# Reading the interface of a minibinder for sarcosine oxidase gamma subunit

The target is the sarcosine oxidase gamma subunit from Pseudonocardiaceae.

Target sequence: MTVDAVEEPFRTQLTVRLREGQTLLGVDLPAPCTFTSGHGVDILWMGPDEYLVLAEPGRQAELEASLSGESAAVVDVSAQRNVVRLTGSHARDVLAHGCSIDLDPSVSPPGTCVQTLLARTGIVLMAREEGFTILVRQSFSDYFEAWLADASLEYVS

Starting binder sequence: SYYDLDSFLVLFFGGDAGAFLDELERRFPEAEDDQVLLDAQNYLDSAEFAELVDEDEVAASEDGVEIVYDVIERFLEERRRRYGQ

Computed backbone of the complex, before any changes:
Amino acid sequence: MTVDAVEEPFRTQLTVRLREGQTLLGVDLPAPCTFTSGHGVDILWMGPDEYLVLAEPGRQAELEASLSGESAAVVDVSAQRNVVRLTGSHARDVLAHGCSIDLDPSVSPPGTCVQTLLARTGIVLMAREEGFTILVRQSFSDYFEAWLADASLEYVS
Amino acid sequence: SYYDLDSFLVLFFGGDAGAFLDELERRFPEAEDDQVLLDAQNYLDSAEFAELVDEDEVAASEDGVEIVYDVIERFLEERRRRYGQ
Repeated sequence: MTVDAVEEPFRTQLTVRLREGQTLLGVDLPAPCTFTSGHGVDILWMGPDEYLVLAEPGRQAELEASLSGESAAVVDVSAQRNVVRLTGSHARDVLAHGCSIDLDPSVSPPGTCVQTLLARTGIVLMAREEGFTILVRQSFSDYFEAWLADASLEYVS
Repeated sequence: SYYDLDSFLVLFFGGDAGAFLDELERRFPEAEDDQVLLDAQNYLDSAEFAELVDEDEVAASEDGVEIVYDVIERFLEERRRRYGQ
């Protein structure tokens, strides 16, 4: 598979503002520009005292309940960003058409989580062991998908 | 209650993100710089922006989009002072 882009609809996404603490949902809080994973969630560093919890669809109420009683502000933002998984041997080549950050694993290893531009669109880019997860604002999703399809054309065949 | 980049695109651009991006770069040429463009997009989603722009006032004004652009211009002036020339 040279490039494979798969939408992951209805992914659970919670913004968590947390001033102090070392863990969230039993998972270590990520360092700046990283994400950590465990217990069925990813925890993304979004800025000082701000994290995004990414999980399987349908876990909003459960995770909100697990976080009630924490000294944290929790907001369900599952509808704010669409999630795309990008894999394949040319996934980096496709991203390089619209993104200036260095995607080589020596600079952006698995666990990297950054906010950057891709094709003039602000995204959250997660580097995984295989490929990438991309979070894109709902209002930019049609624009982004059209760009991605076009950028992938030279690798189809 | 809060506005945000999505609401702004719907209100003034019919949800056409490409048209928004083109107009932003036309009005603020410094937004051709990727970091400036990213910062402007994030600002439009920020609580700071939402505190300064009343969505109902913007929607009711004949030139409501200019209210938003004036706020963006102030943000970019502040950014230039911090990082720029």

All structures and binding effects described here come from computation, and none has been measured.

## Helices 1 and 2 around the target's F140

Binder L21, in helix 2, lies against the target's R120, F140 and Y143, and its backbone forms a hydrogen bond with R120. What happens when L21Y puts a phenol ring there?

Result: The mutant is predicted to bind worse, so the starting design remains the parent sequence. Y21 keeps the same neighbors, touches target T121, and hydrogen bonds to T121 and the R120 backbone. Elsewhere, binder L5 loses contact with target R137. The larger ring may shift how the binder sits, at a cost its new bonds do not repay.

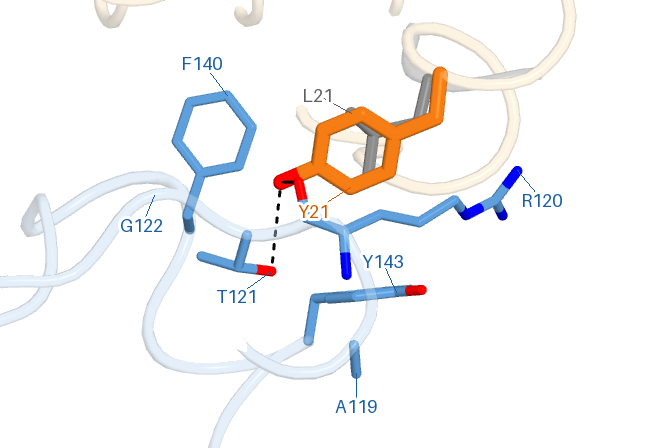
L21Y beside target R120, T121, F140 and Y143, with the old side chain in gray, the new one in orange and target residues in blue. Dashes in these pictures mark polar contacts in a single prediction; some don't hold up in repeat predictions, and the text doesn't count them.

In helix 1, binder L9 rests against target F140. How does the shorter, branched side chain of L9V fare?

Result: It is predicted to bind better, and L9V joins the parent sequence. V9 still meets F140 and now touches target S139 too. A more compact hydrophobic group probably lets helix 1 settle closer to the target helix that carries both residues.

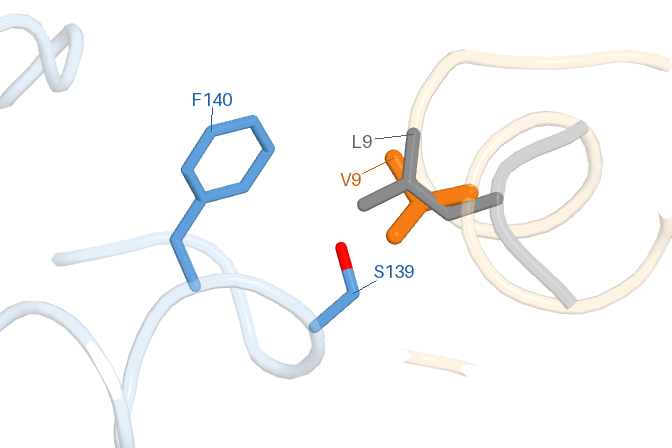
L9V next to target S139 and F140.

Binder G15, in a loop, grazes target S139, while G18 in helix 2 only brushes target R120 and Y143. What comes of replacing both glycines, with G15P and G18W?

Result: This pair is predicted to bind far worse and is dropped. P15 has no lasting target contact, and W18 leans on Y143 while binder A17 loses its contact with that ring. Proline could strain the loop, or tryptophan could crowd A17 away, but this mutant cannot separate the two effects.

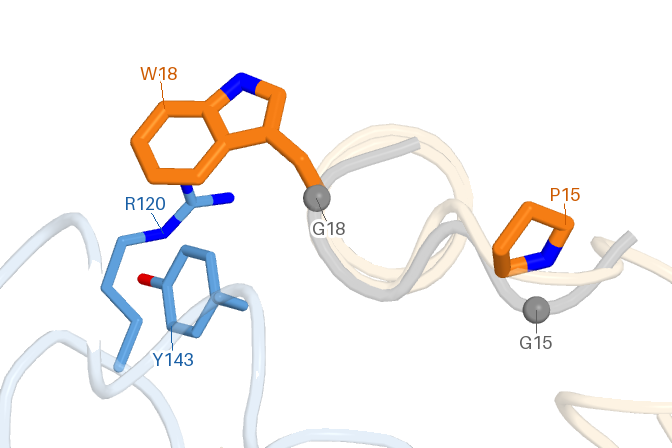
G18W and G15P, with target R120 and Y143.

Binder D4, in the loop before helix 1, forms a salt bridge with target R137. What does D4N do by removing the charge while keeping nearly the same shape?

Result: The mutant is predicted to bind better, and the parent sequence now carries D4N with L9V. N4 makes no persistent target contact, so the contacts do not explain the gain. One possibility is that a neutral residue eases repulsion among the binder's acidic groups, since D45 also pairs with R137.

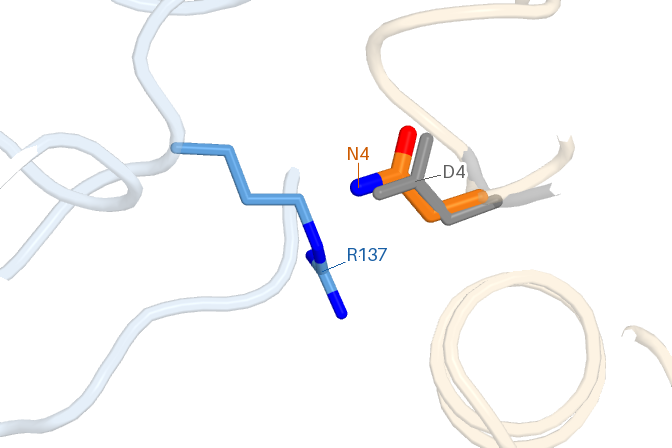
D4N near target R137.

## Helix 2 beside the target's R120 and Y143

Binder L21 sits among target R120, F140 and Y143, with its backbone bonded to R120. How does L21F, an aromatic ring without tyrosine's hydroxyl, compare with leucine?

Result: Predicted binding is far worse, and leucine stays. F21 touches the same residues plus target T121, but the backbone hydrogen bond is gone. Since both aromatic swaps lose ground, the site probably suits leucine's size and shape better than a broad ring. Tyrosine's hydrogen bonds may soften that penalty.

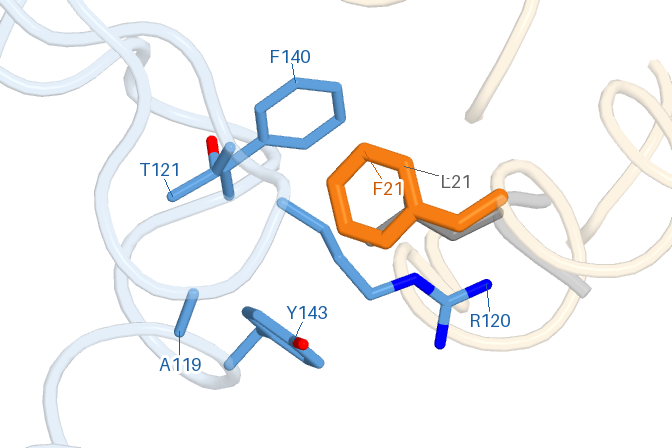
L21F among target R120, T121, F140 and Y143.

Binder G18 makes only glancing contact with target Y143. What does adding a methyl group through G18A change?

Result: The mutant is predicted to bind about as well as the parent sequence, which keeps its glycine. A18 now rests against Y143, so there appears to be room for a small side chain, with little to gain from it.

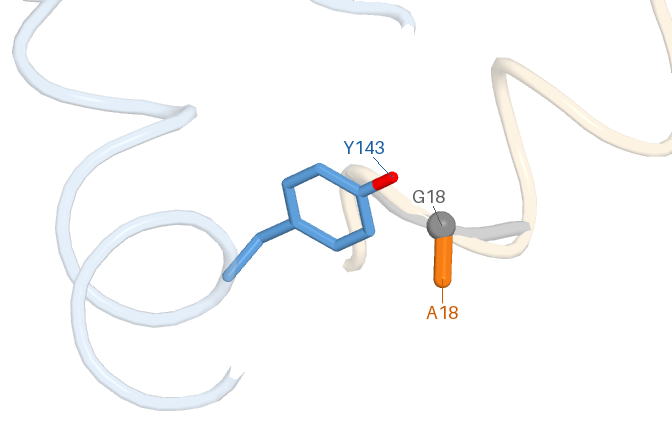
G18A beside target Y143.

## The target's R137 and the neighboring hydrophobic surface

Binder L5, in helix 1, lies against target R137 and F140. What follows when L5D offers the arginine a negative charge?

Result: L5D is predicted to bind far worse and is not kept. D5 does form a salt bridge with R137, but leucine's nonpolar contacts with R137 and F140 disappear. Covering the phenyl ring and the arginine's hydrocarbon stem seems to be worth more here than another charge pair.

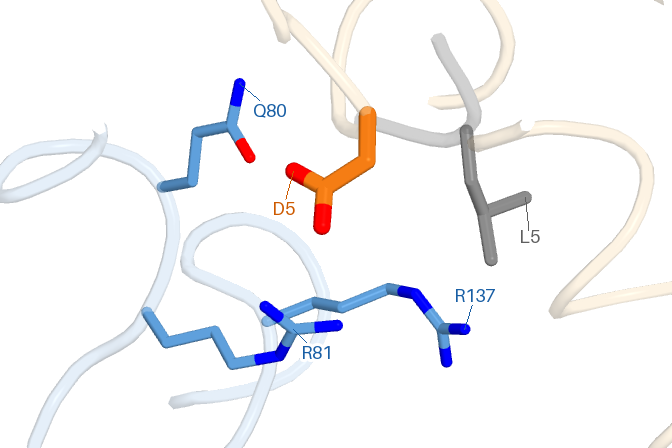
L5D with target Q80, R81 and R137, the old binder superimposed on the new pose.

Binder A17, in helix 2, nestles against target F140 and Y143, and D45 in helix 3 forms a salt bridge with target R137. What is the effect of A17T together with D45R?

Result: The double mutant is predicted to bind far worse, and neither swap is carried forward. T17 still touches both rings, while R45 lies against R137, bringing positive charges together. Helix 1 loosens too: L5 leaves R137, V9 leaves target S139, and D6 loses its hydrogen bond to the S139 backbone. Charge repulsion is a likely cause, although threonine's extra bulk may contribute.

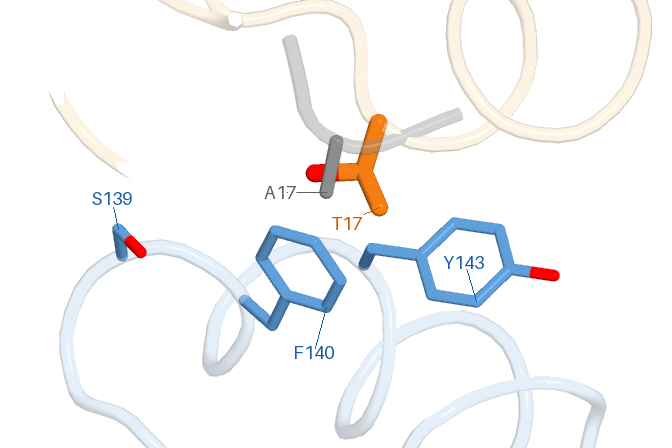
A17T beside target S139, F140 and Y143.

Binder V9 touches target S139 and F140, while L37 in helix 3 sits against target L117 and R120. What if one shrinks and the other grows, through V9A and L37Y?

Result: Together they are predicted to bind far worse, leaving the parent sequence unchanged. A9 no longer holds a target contact, and Y37 keeps L117 but trades its packing against R120 for a hydrogen bond to that residue's backbone. Binder F20 loses F140, D6 loses its bond to the S139 backbone, and Y3 reaches target A79 and Q80. Poorer coverage of F140 may explain the drop, though neither swap can be blamed alone.

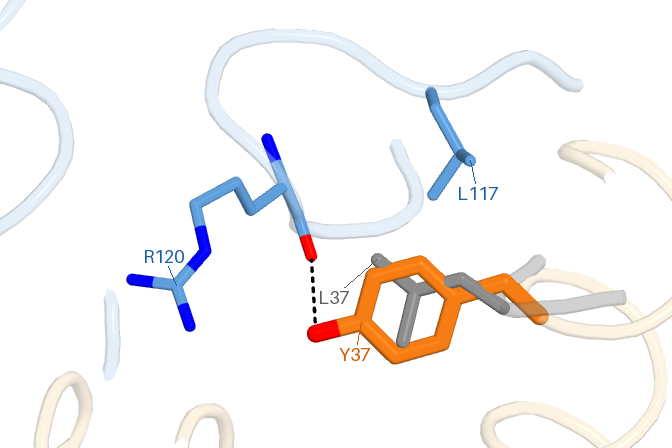
L37Y with target L117 and R120.

## Helix 1 at the target's S139

Binder D6 sits against target S139 and hydrogen bonds to both its side chain and its backbone. How does the long, positive side chain of D6K behave here?

Result: With lysine, the design is predicted to bind far worse, so D6 stays. K6 touches target Q138 and S139 without those hydrogen bonds. Binder V9 loses S139 and F140, while Y3 picks up target A79 and Q80, which suggests that this end of the binder shifts.

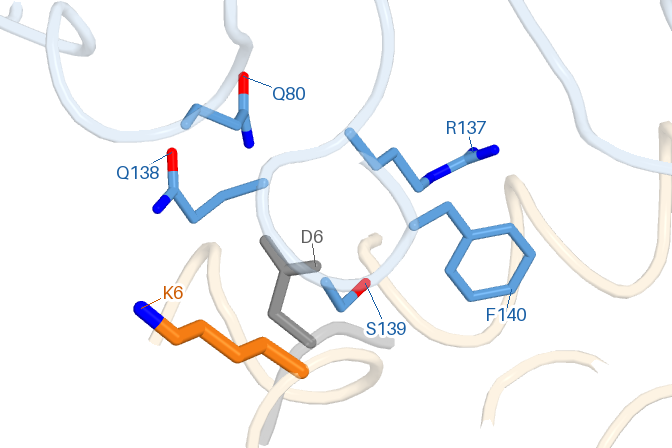
D6K near target R137, Q138, S139 and F140.

Leucine branches much as aspartate does, but is nonpolar. What happens when D6L puts it in place of the binder's hydrogen-bonding partner for target S139?

Result: This mutant is also predicted to bind far worse and is set aside. L6 touches S139, but its side chain cannot hydrogen bond, and binder V9 loses target F140. Binder Y2 gains target V77 and Q80, and Y3 gains A79. Because a charged and a nonpolar replacement both fare badly, aspartate's hydrogen bonds probably anchor helix 1.

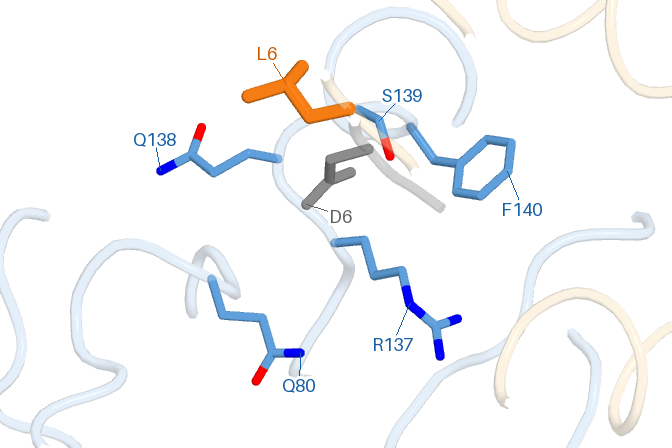
D6L near target R137, Q138, S139 and F140.

## The F140 patch and positions outside the interface

Binder A40, in helix 3, has no regular contact with the target. What does a larger hydrophobic side chain, A40L, do there?

Result: Predicted binding is essentially unchanged, and the parent sequence keeps alanine. L40 does not engage the target either, so its extra surface presumably adds nothing to the interface.

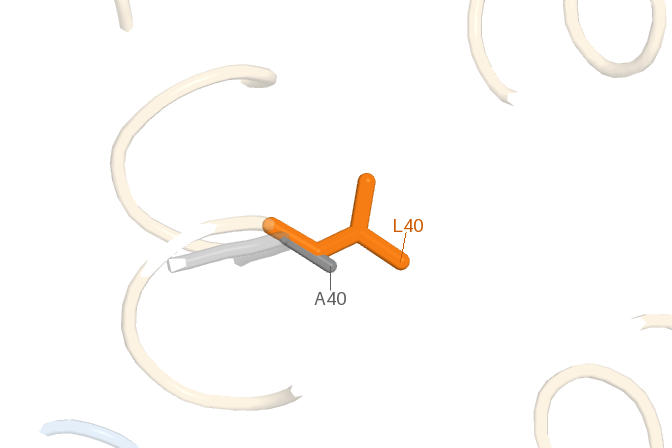
A40L, with no target residue close enough to be drawn.

Binder L5 covers part of target R137 and F140. How does L5F, still hydrophobic but larger and aromatic, compare?

Result: L5F is predicted to bind worse, and leucine is retained. F5 meets the same target residues, but binder V9 loses F140, and Y3 comes against target A79 and Q80. The ring may prop helix 1 away from the surface. The loss is milder than with L5D, consistent with a position that needs nonpolar character first and the appropriate size second.

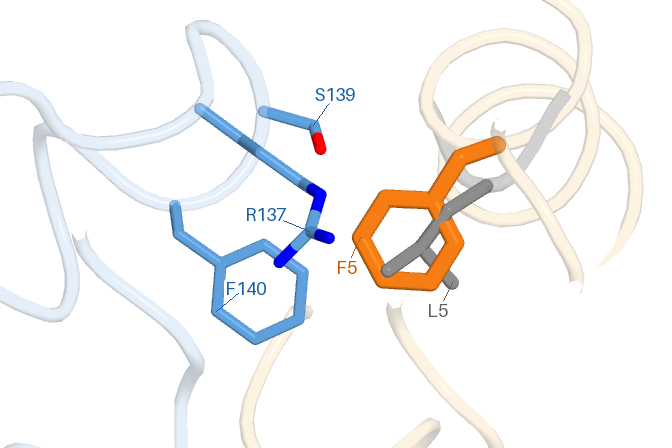
L5F beside target R137, S139 and F140.

Binder V9 fits against target S139 and F140. What happens when V9G removes its side chain altogether?

Result: The glycine mutant is predicted to bind far worse, so valine remains. G9 has no stable target contact. New contacts from binder Y3 to target Q80, and from binder L38 and N42 to target Q115, do not compensate. Glycine probably leaves a gap beside F140 and may weaken the helix. Alanine also loses contact here in the V9A and L37Y mutant, so valine appears to strike a balance between too little bulk and too much.

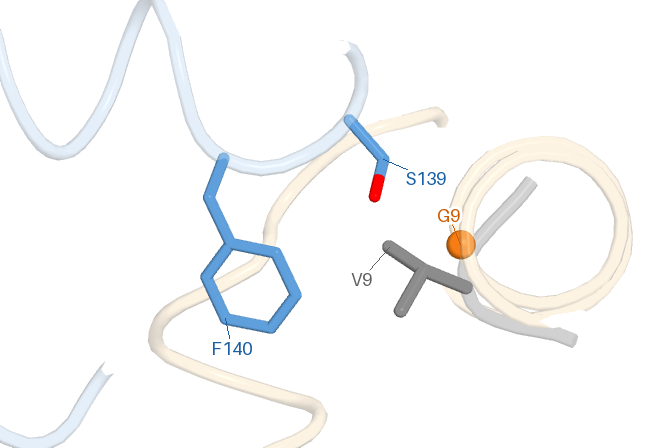
V9G next to target S139 and F140.

Binder Y3, in the loop before helix 1, and Y69, in helix 6, both lack consistent target contacts in the parent sequence. What comes of removing their hydroxyls with Y3F and Y69F?

Result: The pair is predicted to bind better, and both swaps enter the parent sequence. Neither phenylalanine settles against the target, so the contacts leave this gain unexplained, and it cannot be assigned to either swap alone.

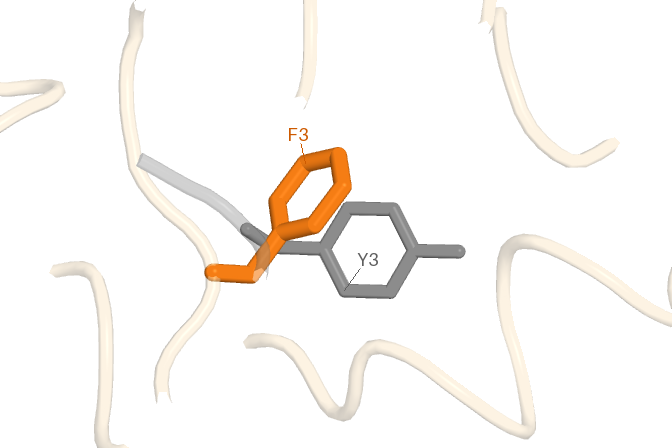
Y3F, with no target residue near enough to be shown.

## The whole interface

The best design of the series carries Y3F, D4N, L9V and Y69F. It is predicted to bind far better than the starting design, and its interface is modelled with confidence.

Final binder sequence: SYFNLDSFVVLFFGGDAGAFLDELERRFPEAEDDQVLLDAQNYLDSAEFAELVDEDEVAASEDGVEIVFDVIERFLEERRRRYGQ

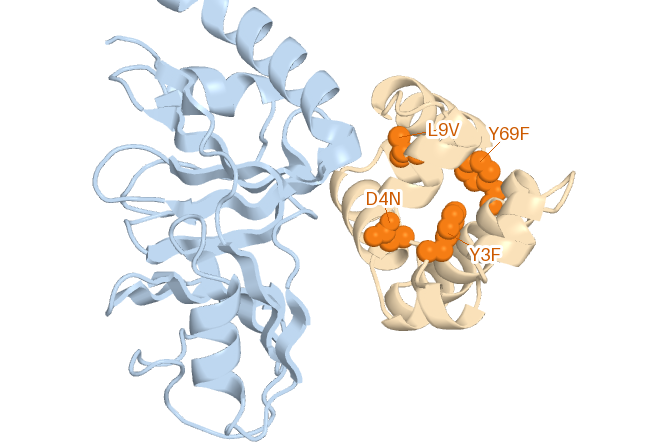
The final complex, with the target in pale blue, the binder in pale orange and the side chains that differ from the start as orange spheres.

The predictions favor a closely fitted hydrophobic patch over target F140, formed by binder L5, V9, A17, F20 and L21, with A17 and L21 also meeting Y143. Among the residues tried, leucine does best at positions 5 and 21, and valine at position 9. Around that patch, they favor aspartate at position 6 to hydrogen bond with target S139. An acidic residue at position 45 facing target R137 also looks preferable, although that evidence comes from a double mutant.

Other binder contacts persist in the final model without being tested individually. D22 and E25 form salt bridges with target R120, and D34, L37 and L38 gather around target L117. Q41 hydrogen bonds to the target backbone at R120 and G122, and joins N42 in bonding to R137. Away from these contacts, the predictions prefer asparagine to aspartate at position 4, and phenylalanines at positions 3 and 69 taken together.

The swaps to avoid, on these predictions, are aromatic rings at binder positions 5 and 21, an acid at 5, glycine at 9, side chains that give up the hydrogen bonds at 6, and probably a positive charge at 45. Several mutants gain contacts and are still predicted to bind worse, so any new contact should be weighed against what it disturbs around the target's S139 and F140.